# Mutating a nanobody against a bacterial DUF4904 protein

The target is a bacterial DUF4904 domain-containing protein, and the binder is a nanobody, numbered sequentially along its chain. Every structure and binding effect here is computed, not measured.

Target: MNRDEMVSVAESYITGLGSGDFSDVPFAEDVSYESPLTPRLQGREAIDFLSGLFPLMRGSEILQHIVEGEYIASLFILHTPNGKTHVFDKFRVVQGKLKEINPYYDPTVLNEAVRSL

Starting nanobody: EVQLQESGGGLVQAGGSLRLSCAASGRTSSFLAEGWFRQAPGKEREFVAEILFGGSITYYADSVKGRFTISRDNAKNTVYLQMNSLKPEDTAVYYCAAKDNLGPNGLYWGQGTQVTVSS

Structure prediction before any mutation:
Amino acid sequence: MNRDEMVSVAESYITGLGSGDFSDVPFAEDVSYESPLTPRLQGREAIDFLSGLFPLMRGSEILQHIVEGEYIASLFILHTPNGKTHVFDKFRVVQGKLKEINPYYDPTVLNEAVRSL
Amino acid sequence: EVQLQESGGGLVQAGGSLRLSCAASGRTSSFLAEGWFRQAPGKEREFVAEILFGGSITYYADSVKGRFTISRDNAKNTVYLQMNSLKPEDTAVYYCAAKDNLGPNGLYWGQGTQVTVSS
């Protein structure tokens, strides 16, 4: 895949996450999600976990993409009612499908929003 | 539908230990947060402990820090509350809770399990 095609896949995910709608995101069937804060999640569990965050999402702002081989690292901002979080997310794109998602971020805003009661 | 079932409550002498379990069944989904709350007679329900993302991020009420430990077995989809150095003030019904979605219908509660600490 060329750079523009990889960027399009990554942006579909980042925009979908920020808007609360994954309808146009080309997830691989065996997509994996792993962050320092979660166990590795795969397939439907990964998508369900991420979709559970949708009520928190108030948009995204893409800052930069860095492409190397089948990997793309993207820096973006997620907006929430409680503040914004910068995310550095490593994606693997294979045959036009998003196969791996590995974000790194300061969890403070997200943790406060997710905590019970 | 997601159902939470607590177990492990009972009567214990002050200074003793108990381990509560909360098994989740129904849908196989990852929770954003899981936790324990308790309610003593005549008091409001209060936060005890919470684990986020099924991982290592945990929070505790000040009254239980150093004595209680929350943990999770991801393979069994079960959350534990290890309660050590129990005090009569810990006497309450303990409820587990889980959140799989930040919307209004994403919060689930168990039925509760009684913990009684005798002096």

The nanobody starts with all three CDR loops on a largely helical surface. In CDR1, S30 meets target L41, and L32 lies against target F49, G52 and L53. In CDR2, F53 nestles among target L37, T38, F49, L110 and V114, while E50 forms a salt bridge with target R115, a residue that binder L52 and Y59 also touch. CDR3 contacts target G52 through N101 and L102.

Each round mutates the reference, the best design so far, and is judged against it.

## Round 1: E50->Q + F53->M + I57->F

Predicted binding is much weaker, and the variant has no reliable placement on the target. Glutamine removes the charge that paired with target R115, methionine replaces a well-surrounded ring, and phenylalanine adds bulk beside target L37. Any of these could be responsible.

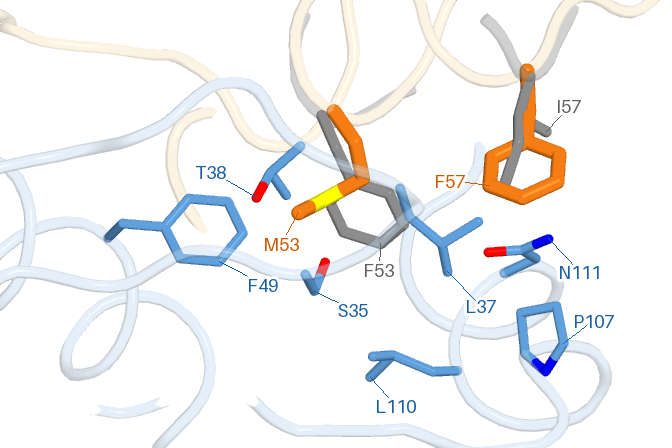
F53->M and I57->F, overlaid on the earlier pose near target L37, F49 and L110, with old side chains gray, new ones orange and target residues blue. These views use one predicted model apiece and draw its polar contacts as dashes; only those that persist from model to model count as bonds in the text.

## Round 2: L32->M + L52->I + L102->T

These mutations make predicted binding far weaker, with no dependable pose. All three leucines touched the target: L32 around F49, L52 at N111 and R115, and L102 at L53, P55, L56 and V114. Small, polar threonine may suit that last, greasy patch poorly, but its effect is not isolated.

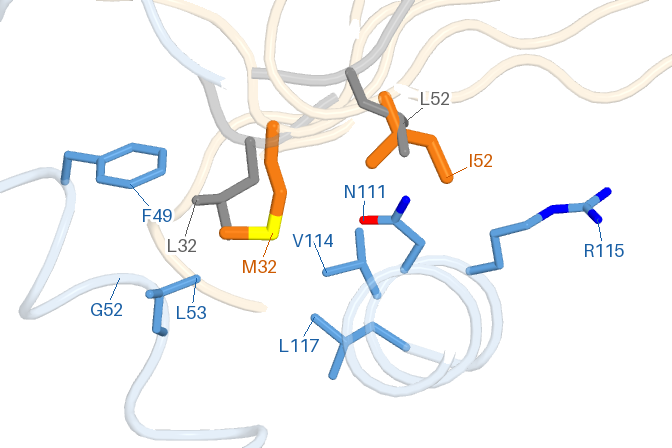
L32->M and L52->I near target F49, L53, N111 and R115.

## Round 3: F53->N + G54->E + L102->V

Predicted binding is again much weaker, and the pose is uncertain. Two hydrophobic contact residues shrink, while a glycine that only grazed target P39 becomes charged. Lost nonpolar packing is a plausible cause.

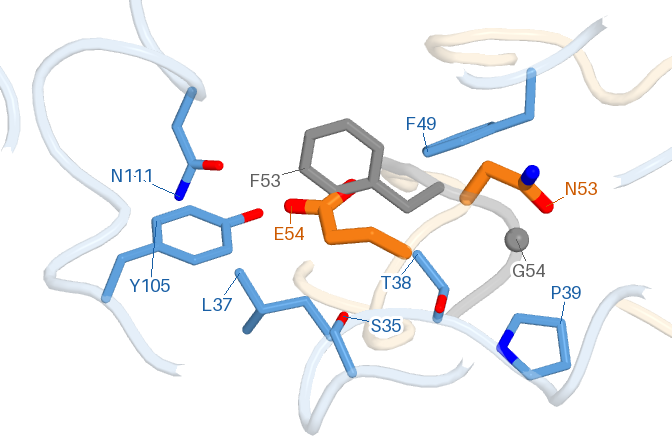
F53->N and G54->E, overlaid on the earlier pose near target L37, P39 and F49.

## Round 4: S29->R

This single mutation leaves predicted binding far weaker. The serine had no lasting contact with the target, and the arginine variant cannot be placed with confidence, so the contacts offer no explanation.

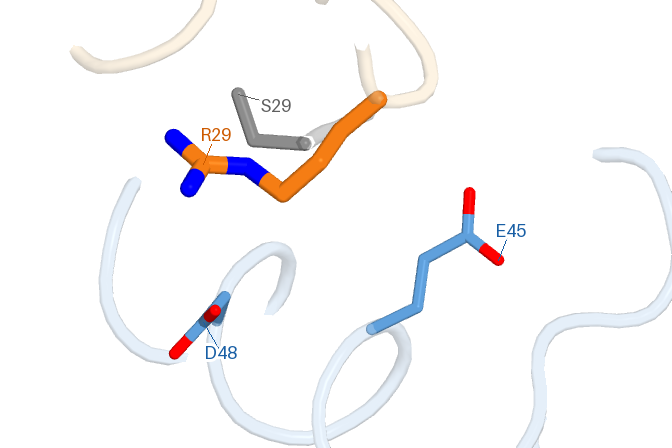
S29->R near target E45 and D48.

## Round 5: G54->I + N101->S

Predicted binding is much stronger, and this design becomes the reference. Where glycine hardly reached the target, I54 packs against its L37, F49 and L110 and makes a backbone hydrogen bond to its N111. N101 simply rested on target G52, whereas S101 hydrogen-bonds to that residue's backbone and touches target P55.

The pose shifts, with binder F53 leaving target L110 for P39 and L41. Isoleucine probably fills an underused hydrophobic patch, although the two mutations share the credit.

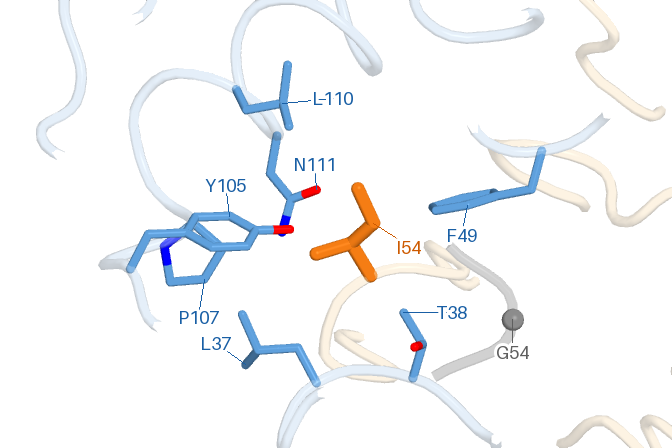
G54->I near target L37, F49, L110 and N111, with the old binder overlaid on the new pose.

## Round 6: F53->I + Y59->E

The pair gives much weaker predicted binding. I53 keeps target P39 and F49 but loses T38 and L41, which the ring reached. E59 replaces tyrosine's packing on target R115 with a salt bridge, yet binder E50 loses its own. The new charge seems to displace an interaction rather than add one.

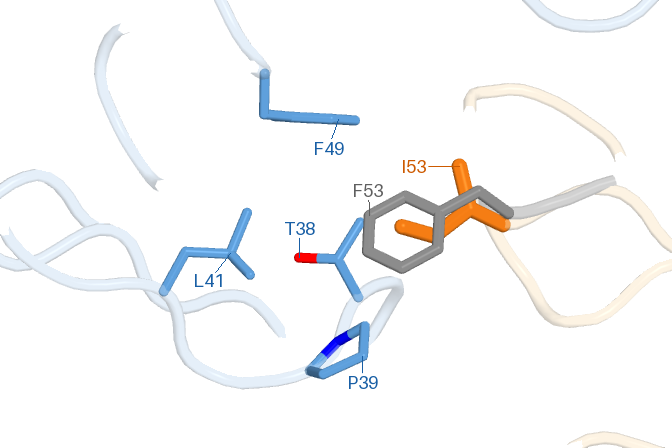
F53->I beside target T38, P39, L41 and F49.

## Round 7: S29->R

On the current reference, this mutation makes predicted binding weaker. Serine now touches target D48, and arginine keeps that contact while adding a hydrogen bond to the D48 backbone. Binder I54, however, loses target L110. Among several small rearrangements, that loss may outweigh the added bond.

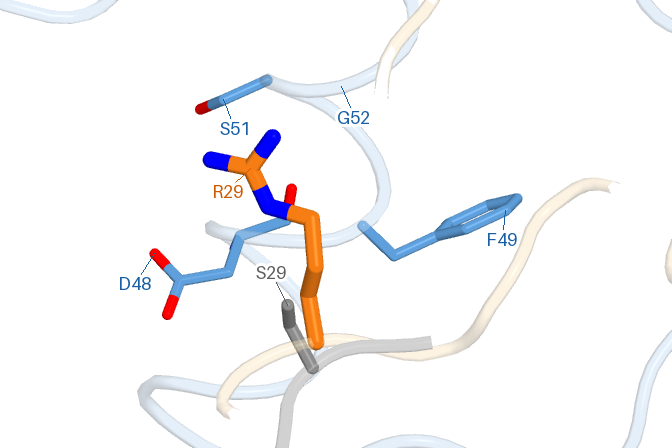
S29->R beside target D48 and F49.

## Round 8: L52->F + Y59->R

Predicted binding is far weaker, with no trustworthy pose. Both original side chains leaned on target R115. Phenylalanine may crowd that spot, and arginine brings a like charge that could repel it.

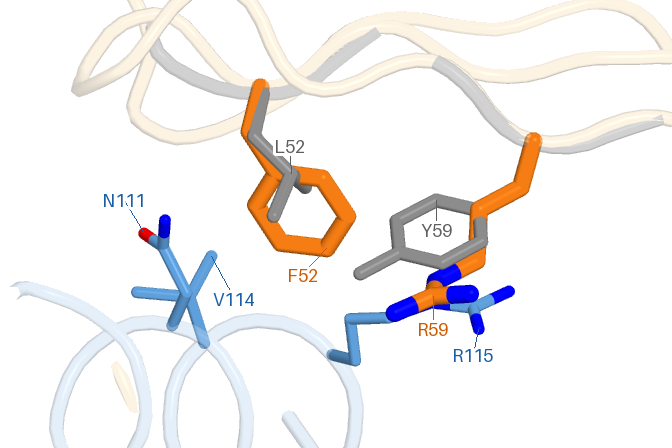
L52->F and Y59->R, overlaid on the earlier pose near target N111, V114 and R115.

## Round 9: L102->F

The result is much weaker predicted binding. Leucine touched target G52, whereas phenylalanine reaches target L53, L56, A113 and V114. Meanwhile, binder I54 loses target L110, and binder K99 loses its hydrogen bond to the target V114 backbone. The larger ring appears to gain its contacts by disturbing more useful ones.

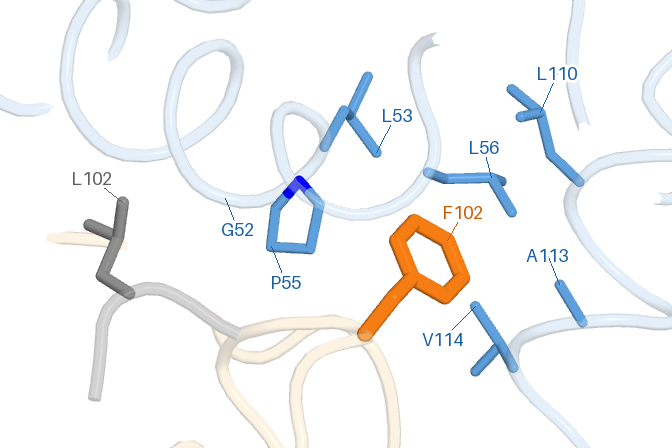
L102->F near target L53, L56, A113 and V114, with the old binder overlaid on the new pose.

## Round 10: E50->Q

Predicted binding is weaker. Glutamate formed a salt bridge with target R115, which glutamine only brushes. Because the two side chains are nearly the same size, this points to the value of the negative charge.

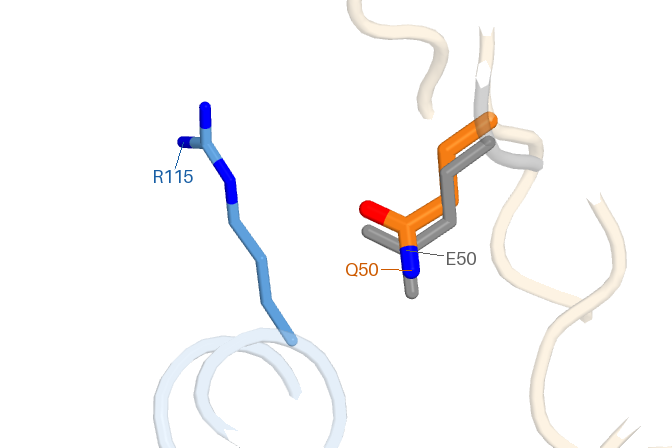
E50->Q beside target R115.

## Round 11: I57->S

Here predicted binding is stronger, and the mutation is carried forward. Both side chains make only glancing contact with target N111, while binder T28 gains a hydrogen bond to target D48 some distance away. A small polar residue may suit a position with little to bury, but local contacts do not explain the gain.

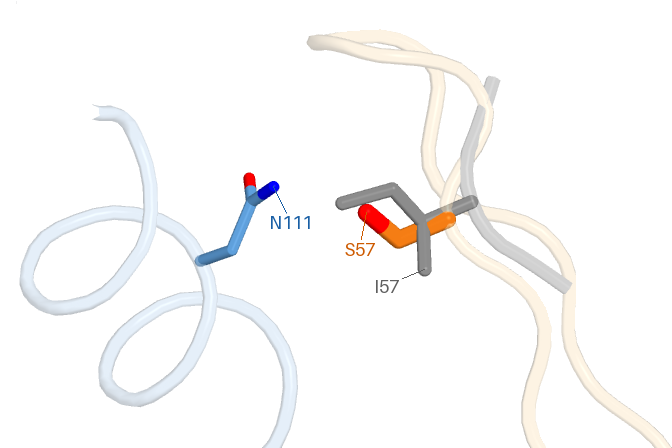
I57->S beside target N111.

## Round 12: F53->E + L102->P

Predicted binding becomes much weaker, and no convincing pose emerges. Glutamate puts a charge where the ring lay against target T38, P39, L41 and F49. Proline replaces a leucine resting on target S51 and G52 and restricts the CDR3 backbone. Either could be disruptive.

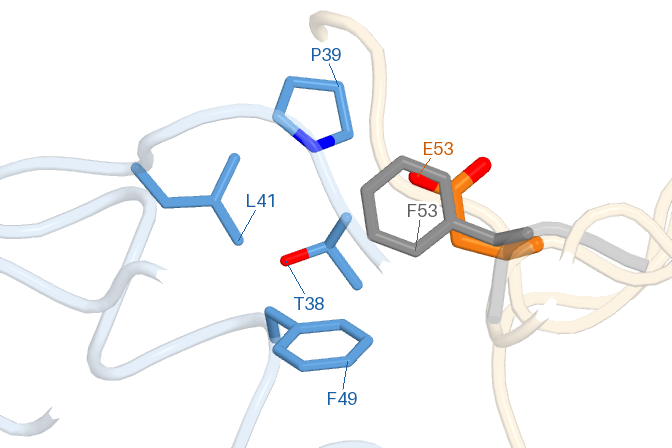
F53->E, overlaid on the earlier pose near target T38, P39, L41 and F49.

## Round 13: S29->R + S30->P + L52->I

Together these give stronger predicted binding and become part of the reference. R29 keeps serine's contact with target D48, hydrogen-bonds to its backbone and reaches target F49. S30 only skimmed target E45, but P30 packs on target L41, E45 and F49. I52 adds target V114 to leucine's contacts with N111 and R115.

Binder I54 also resettles, giving up target L37, gaining L53 and moving its backbone hydrogen bond from N111 to Y105. S29->R was unfavorable alone in both earlier backgrounds, so it may need the neighboring proline, or the other mutations may carry it.

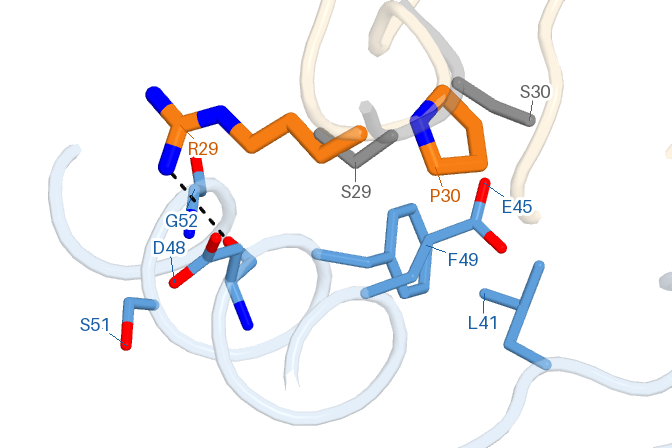
S29->R and S30->P beside target L41, E45, D48 and F49.

## Round 14: I52->S + F53->Y + Y59->N

This combination has far weaker predicted binding, and the pose shifts. S52 abandons isoleucine's packing on target N111, V114 and R115. Y53 retains only target F49 among the ring's partners, and N59 no longer holds target R115. Binder E50 loses its salt bridge too, suggesting that the flanking side chains help support it.

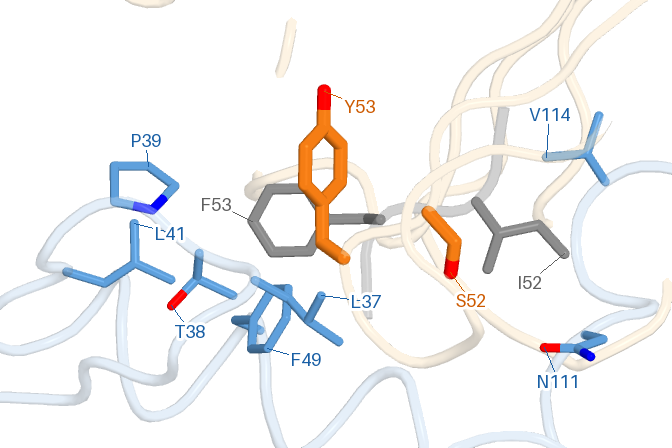
I52->S and F53->Y near target P39, F49, N111 and V114.

## Round 15: P30->Y + L32->Q + E50->D

Predicted binding is much weaker. Y30 trades proline's contact with target F49 for P39. Q32 hydrogen-bonds to the target F49 backbone, where leucine made only light contact, and D50 preserves the salt bridge to target R115. Binder R29, however, loses target D48 and F49, so a displaced CDR1 is one possible cause.

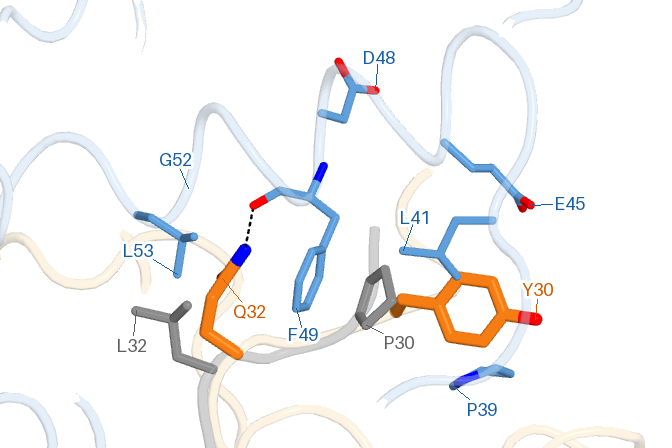
P30->Y and L32->Q near target P39, L41, E45 and F49.

## Round 16: R29->H + G55->H

The two histidines leave predicted binding far weaker. H29 touches target E45, D48 and F49 but lacks arginine's hydrogen bond. H55 presses on target L37 and P107, which glycine only grazed, while its binder neighbors suffer: I54 loses target L53 and its bond to Y105, and S56 loses target L37. The added bulk may unseat this stretch of CDR2.

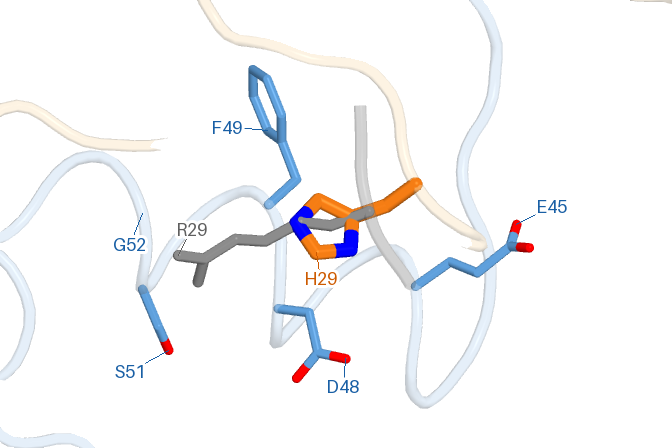
R29->H near target E45, D48 and F49.

## The final design

The best design is that of round 13, carrying S29->R + S30->P + L52->I + G54->I + I57->S + N101->S. Its predicted binding is much stronger than that of the starting nanobody, and its interface is modelled with confidence.

Final nanobody: EVQLQESGGGLVQAGGSLRLSCAASGRTRPFLAEGWFRQAPGKEREFVAEIIFIGSSTYYADSVKGRFTISRDNAKNTVYLQMNSLKPEDTAVYYCAAKDSLGPNGLYWGQGTQVTVSS

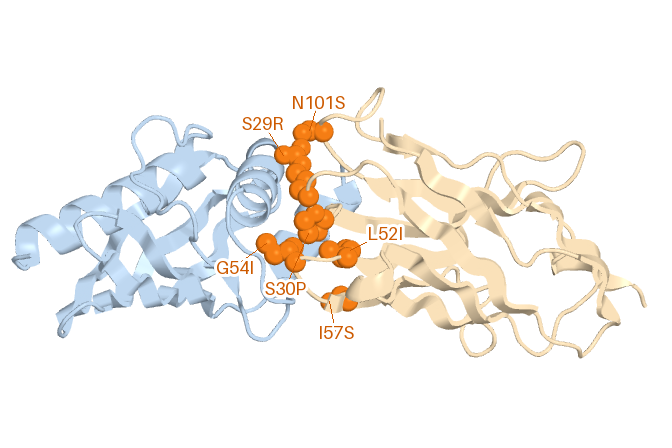
The final complex, with the target pale blue, the binder pale orange and side chains that differ from the start as orange spheres.

## What this target wants from a binder

The predictions favor a hydrophobic CDR2 core around target F49. Binder F53 covers target T38, P39, L41 and F49, while I54 meets target F49, L53, Y105 and L110. Every design replacing F53 fares much worse, although each also carries other mutations.

At target R115, they favor a negative charge at binder position 50, flanked by a medium-sized aliphatic residue at 52 and tyrosine at 59. Binder K99 adds hydrogen bonds to the backbone of target V114 and R115.

Toward the edges, the preferred residues are serine at binder 57, hydrogen-bonded to target N111 in the final model, serine at 101 as introduced with I54, and R29 together with P30 against target D48 and F49.

The predictions argue against neutralizing binder E50, placing a charge at 59, enlarging L102 or introducing R29 alone, and more tentatively against bulk at 55. New contacts appear to help only when the core keeps its fit.